Changes to a minibinder against an ArnR1-like winged helix-turn-helix protein

Target, a bacterial ArnR1-like winged helix-turn-helix domain-containing protein: MSFENAARHNAAVRGYILRMLVRGYRGALAVRRISNDLVRNSMVTDPDIWEPLKYLYDMGFIEFTDKSVTPDKAYTRDGVARLTTKGVRFIENGGDTESGIDL

Starting binder, 69 residues: NLENMTPEEQVREYIRMSKEKLERLENGEPVEYEDGIVFYDDEEEIELAKRLLRIDIQLYRRQLRRLQA

The site combined a nonpolar patch on the target (Val22, Val88 and Ile91) with a charged rim (Arg19, Arg23, Arg26, Glu92 and Asp102). The binder laid its second helix across this surface, while its two strands and nearby loops met the target's Tyr25 and Arg33. None of these binders was made or assayed, so every structure and outcome here was computed.

Each variant was built from the baseline, meaning the best design so far, and compared with it. Changes are always in the binder.

1. With E45Q/R62L, the binder's predicted hold on the target loosened greatly. Gln45, in the second helix, traded a salt bridge to the target's Arg26 for a hydrogen bond. Farther along that helix, Arg62 had hydrogen-bonded to the backbone of the target's Gly94 and rested against Leu103. Leucine has no side-chain donor, and it only grazed Leu103. Either loss could have mattered, and the starting design remained the baseline.

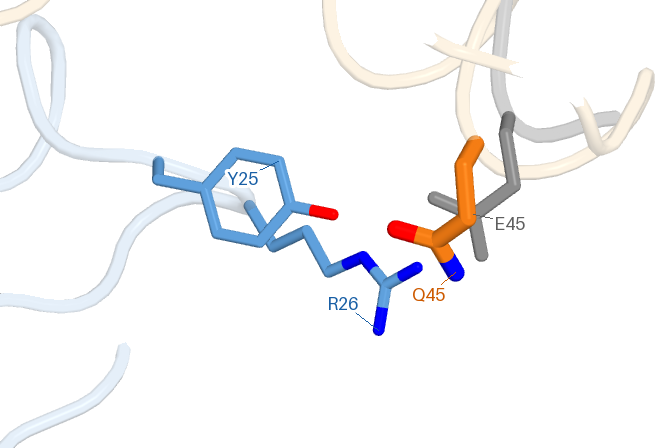
E45Q beside the target's Tyr25 and Arg26, with the old side chain gray, the new one orange and target residues blue. Each close-up shows one of several predicted models, with close polar atoms joined by dashes; only those that persist from model to model count as bonds in the text.

2. R51M/I55Y made predicted binding much weaker. In the second helix, Arg51 had paired with the target's Glu92, and Ile55 had nestled against Val22, Ile91 and Glu92. The variant could not be placed reliably on the target, so its contacts were unknown. Removing a charge pair or forcing a large ring into a snug space might have been responsible.

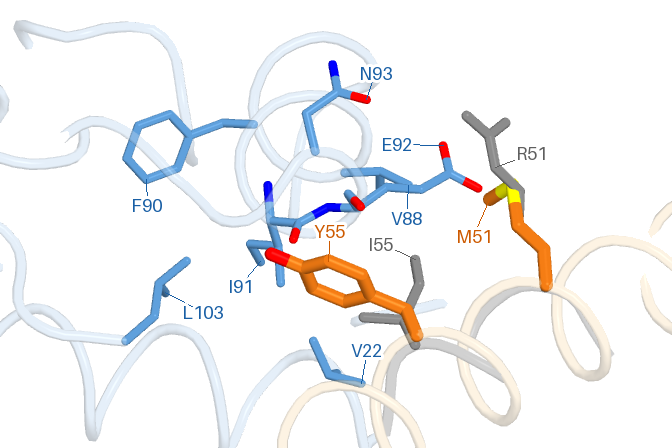
R51M/I55Y laid onto the earlier design's pose, near the target's Val22, Val88, Ile91 and Glu92.

3. E34D/Q58M was expected to strengthen the complex. The shorter Asp34, in a binder loop, kept the salt bridge to the target's Arg33. In the second helix, Met58 gave up glutamine's hydrogen bond to the backbone of the target's Glu92 and lay against that residue instead. A flexible nonpolar chain may have suited this spot, though neither change was tried alone. Both entered the baseline.

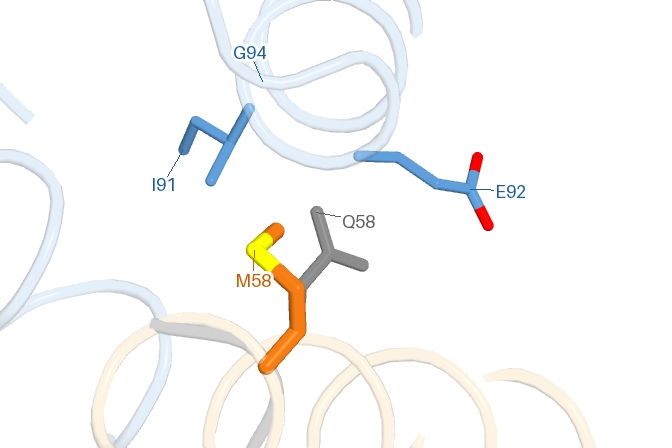
Q58M beside the target's Ile91, Glu92 and Gly94.

4. Set against the new baseline, L52F/R62S was inferior in computed binding. In the second helix, Leu52 had only brushed the target, whereas Phe52 pressed against its Val22, Arg26, Gly27, Leu83 and Val88. However, Ser62 lost the bond to the target's Gly94, and the binder's Arg51 left Val88. The added packing apparently did not make up for these losses.

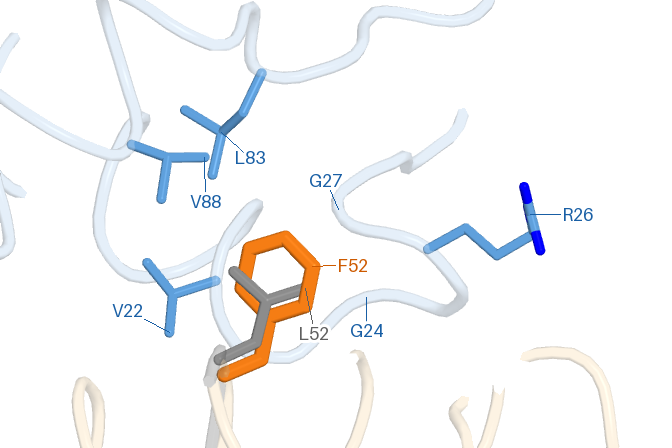
L52F among the target's Val22, Arg26, Gly27, Leu83 and Val88.

5. G36I/L48Q made the binder bind better in the predictions. Gly36, in the second strand, had made no lasting contact, but Ile36 reached the target's Tyr25. In the second helix, Gln48 gave up leucine's contact with the target's Arg26. Isoleucine favors strands and offers a nonpolar surface to an aromatic ring, so it was the more plausible source of the gain. Both changes were carried forward.

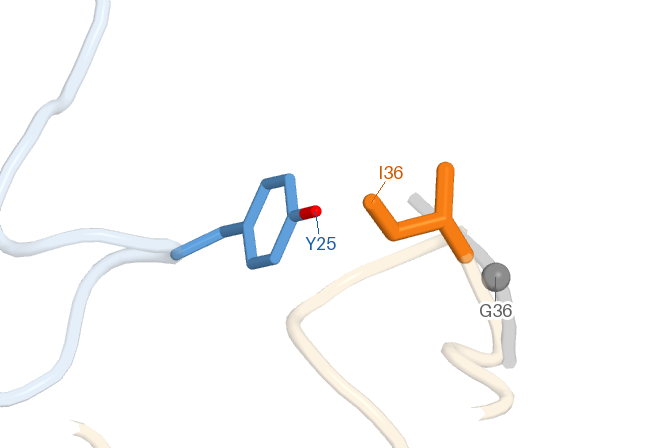
G36I beside the target's Tyr25.

6. Relative to that baseline, R51D/L52Q was predicted to bind far worse, and no dependable complex emerged. Aspartate put a negative charge where Arg51 had paired with the target's Glu92, and glutamine put a polar group where Leu52 had skimmed Val22, Leu83 and Val88. Both replacements of Arg51 had now accompanied a large loss, suggesting that its salt bridge outweighed its closeness to the target's positive Arg89.

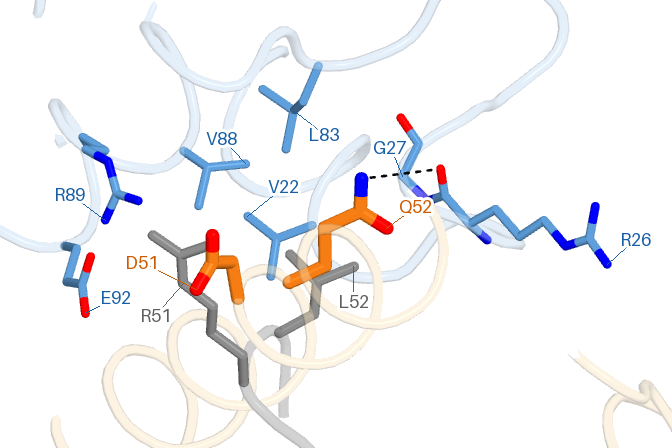
R51D/L52Q near the target's Val22, Leu83, Val88, Arg89 and Glu92.

7. With I55V/R62I, the modelled hold loosened. The smaller Val55 still touched the target's Val22, Ile91 and Glu92, but Ile62 could not bond to Gly94. The binder's Arg51 and Met58 gained some packing, while its Asp35 lost a salt bridge to the target's Arg33. Since valine kept its partners, position 62 was the likelier cause.

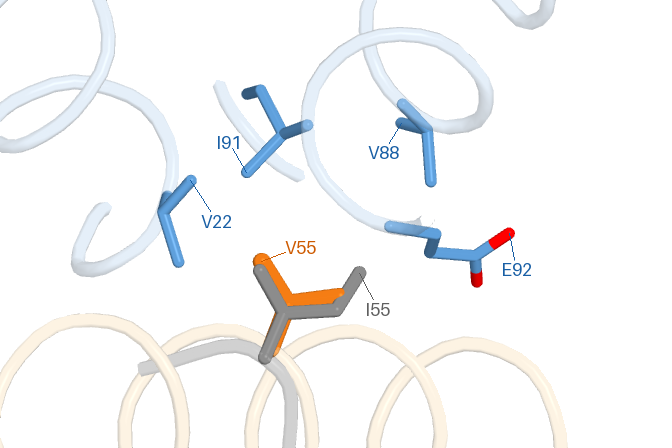
I55V against the target's Val22, Val88, Ile91 and Glu92.

8. I36V/V38K made predicted binding weaker. Both strand positions had leaned on the target's Tyr25. Lys38 still did, but Val36, one carbon shorter than isoleucine, no longer made steady contact, and the binder's Asp35 again lost its salt bridge. The ring may have needed isoleucine's reach, though the new charge at 38 could also have contributed.

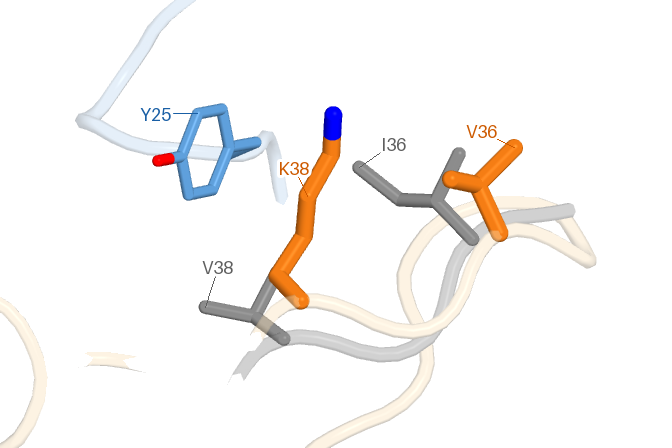
I36V/V38K beside the target's Tyr25.

9. D56E/L59F was expected to weaken the complex severely. Glu56, in the second helix, touched the target's Arg23 but lost aspartate's salt bridge to it. One turn along, Phe59 kept leucine's contacts with the target's Arg19 and Ile91 and added Leu103. Around them, the binder's Met58 left Glu92, its Arg62 switched from the Gly94 backbone to that of Leu103, and its Arg66 lost a salt bridge to Asp102. The larger side chains seemed to have unsettled the helix's fit.

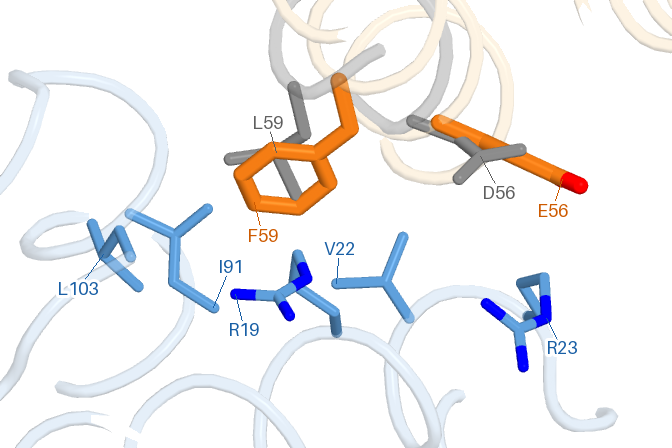
D56E/L59F near the target's Arg19, Val22, Arg23, Ile91 and Leu103.

10. Compared with the baseline, D35Q/R62S was markedly inferior in computed binding. Gln35, in the loop, lost the salt bridge to the target's Arg33, and Ser62 again missed Gly94. The binder's Ile36 also left Tyr25, and its Arg66 released both Asp102 and the backbone of Leu103. Losing contacts at both ends of the interface may have explained the size of the drop.

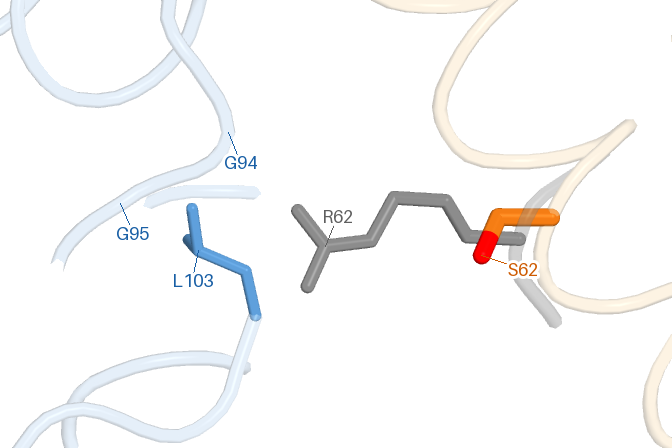
R62S near the target's Gly94, Gly95 and Leu103.

11. D35E/R66E made the binder bind far worse in the predictions. Glu35 kept its charge but not its bridge to the target's Arg33, and the binder's Ile36 slipped off Tyr25. Near the end of the second helix, Glu66 lost arginine's bonds to the target's Asp102 and Leu103, and its charge may have been repelled by Asp102. A new bond from the binder's Arg62 to the Leu103 backbone did not compensate.

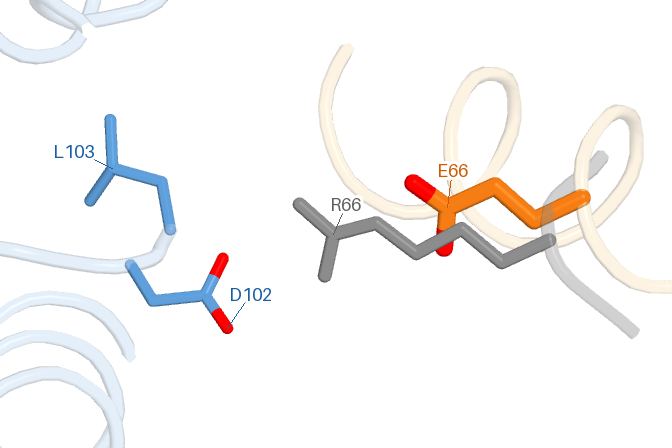
R66E near the target's Asp102 and Leu103.

12. Relative to the baseline, V38K/R62F was predicted to bind much worse. Lys38 stayed against the target's Tyr25, but as in variant 8, the binder's positions 35 and 36 lost their contacts. Phe62 only brushed the target's Gly94, suggesting that bulk was no substitute for a hydrogen bond donor.

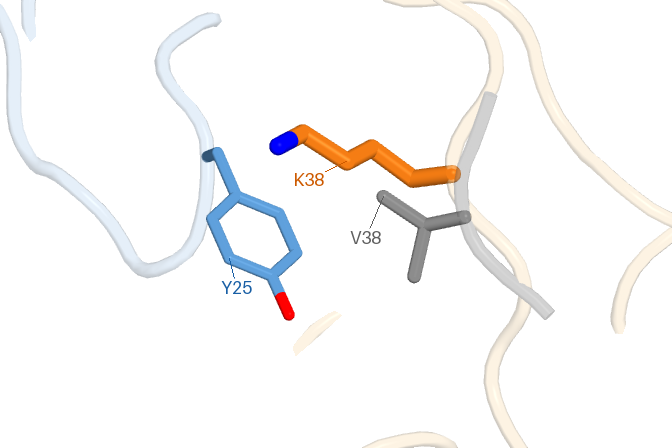
V38K beside the target's Tyr25.

13. With Y33Q/I55H, the predicted hold loosened sharply, and the binder's placement became uncertain. Its Tyr33, in the first strand, had covered the target's Gly24 and Tyr25, a broad contact that glutamine would struggle to copy. Histidine, like tyrosine earlier, put a polar ring where Ile55 had met the target's Val22 and Ile91. The two effects could not be separated.

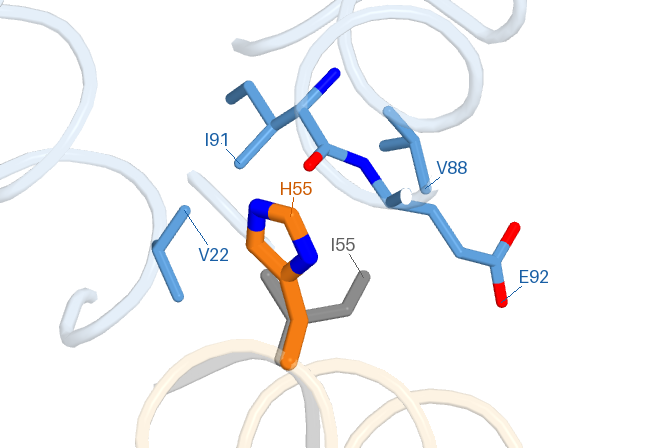
I55H laid onto the earlier design's pose, near the target's Val22, Val88, Ile91 and Glu92.

14. E45N/D56N made predicted binding about the same, and the baseline was kept. Asn45 scarcely reached the target's Arg26, and Asn56 lay against Val22 and Arg23 without a salt bridge. The binder's Asp35 lost its bridge too, while its Leu52 and Leu59 gained packing with Arg26 and Val22, respectively. These charge pairs thus seemed replaceable, which pointed toward R62L in variant 1 and added bulk in variant 9.

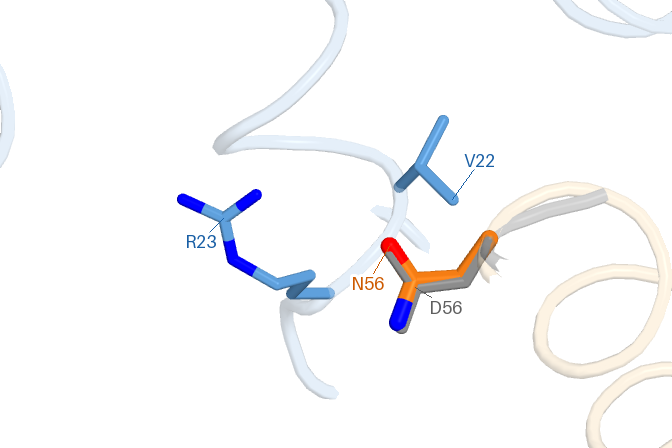
D56N beside the target's Val22 and Arg23.

15. D35Y/Y60K was expected to leave the complex roughly as strong, and it was not adopted. Tyr35 made no steady contact, and the binder's Ile36 left the target's Tyr25. In the second helix, Lys60 replaced a glancing contact with a like charge near the target's Arg23, while the binder's Leu59 gained Val22. The contacts did not fully explain this tolerance, but it suggested that the larger losses in variants 10 and 11 involved Arg62 and Arg66.

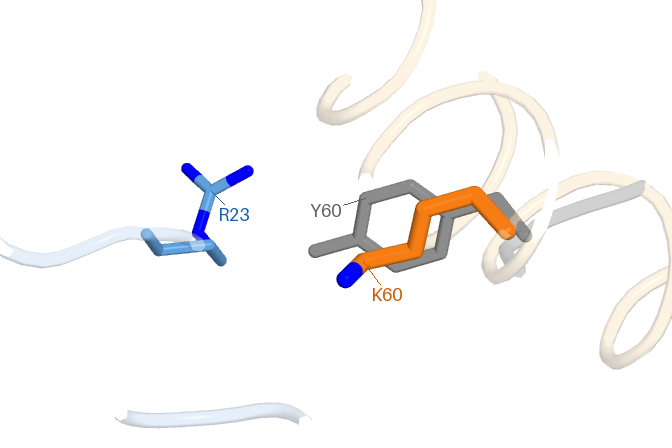
Y60K near the target's Arg23.

16. Set against the baseline, L59I/R62N was inferior in modelled binding. Ile59 preserved the contacts with the target's Arg19 and Ile91, and the binder's Tyr14 and Tyr60 newly touched Arg23 and Arg19, respectively. Asn62 could donate a hydrogen bond but made none to the target's Gly94, so arginine's length probably mattered as well.

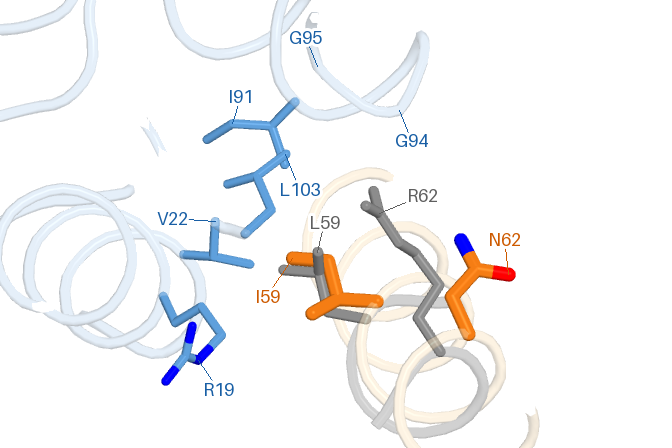
L59I/R62N near the target's Arg19, Ile91, Gly94 and Leu103.

17. Y40R/E45D made the binder bind worse in the predictions. Arg40, in a loop, still touched the target's Tyr25, and Asp45 kept the bridge to Arg26. The visible losses lay elsewhere, as the binder's Asp35 left Arg33 and its Ile36 left Tyr25. Variant 15 had tolerated those same losses, so the contacts left this result unexplained.

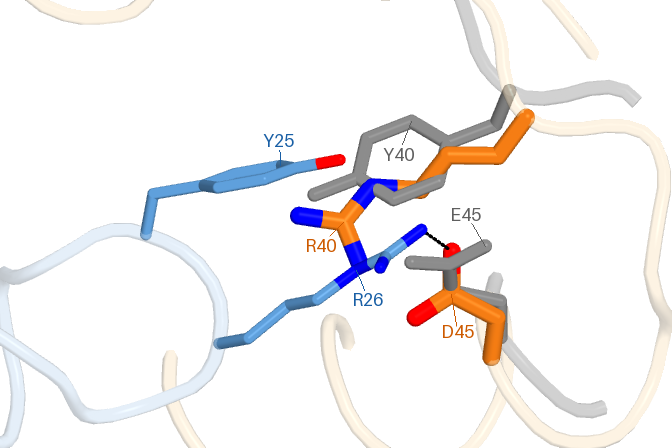
Y40R/E45D beside the target's Tyr25 and Arg26.

The best design overall was variant 5, which carried E34D/G36I/L48Q/Q58M. It was predicted to bind better than the starting design, with a confidently modelled interface.

Final binder: NLENMTPEEQVREYIRMSKEKLERLENGEPVEYDDIIVFYDDEEEIEQAKRLLRIDIMLYRRQLRRLQA

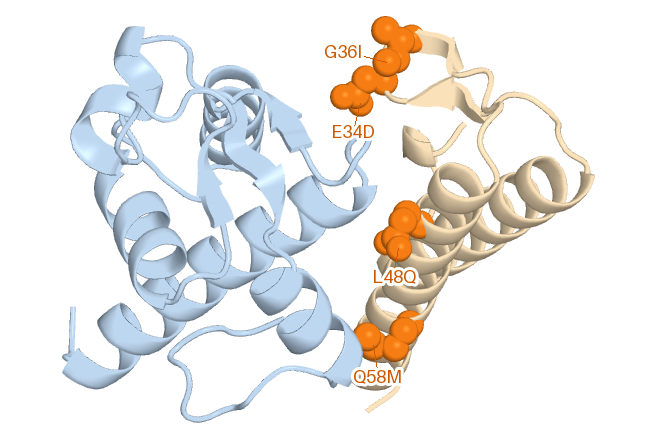
The final complex, with the target pale blue, the binder pale orange and the side chains that differ from the start as orange spheres.

Because changes came in pairs, the lessons for single positions were inferences. Along the second helix, the predictions favored aliphatic side chains, Ile55 and Leu59, over the target's Val22 and Ile91, with Met58 against Glu92. Around these they favored long, positive side chains: Arg51 for the target's Glu92, Arg62 for the Gly94 backbone, and Arg66 for Asp102 and Leu103. Every variant that replaced one of these arginines fared worse.

At the other end of the site, the predictions favored surrounding the target's Tyr25 with the binder's aromatic and branched Tyr33, Ile36, Val38 and Tyr40, while Asp34 paired with the target's Arg33. The binder's acids at 35, 45 and 56, and its Tyr60, appeared more negotiable. The changes to avoid, on this computed evidence, were rings at 55 or 59, positive charges at 38 or 40, acids at 51 or 66, and short or nonpolar residues at 62.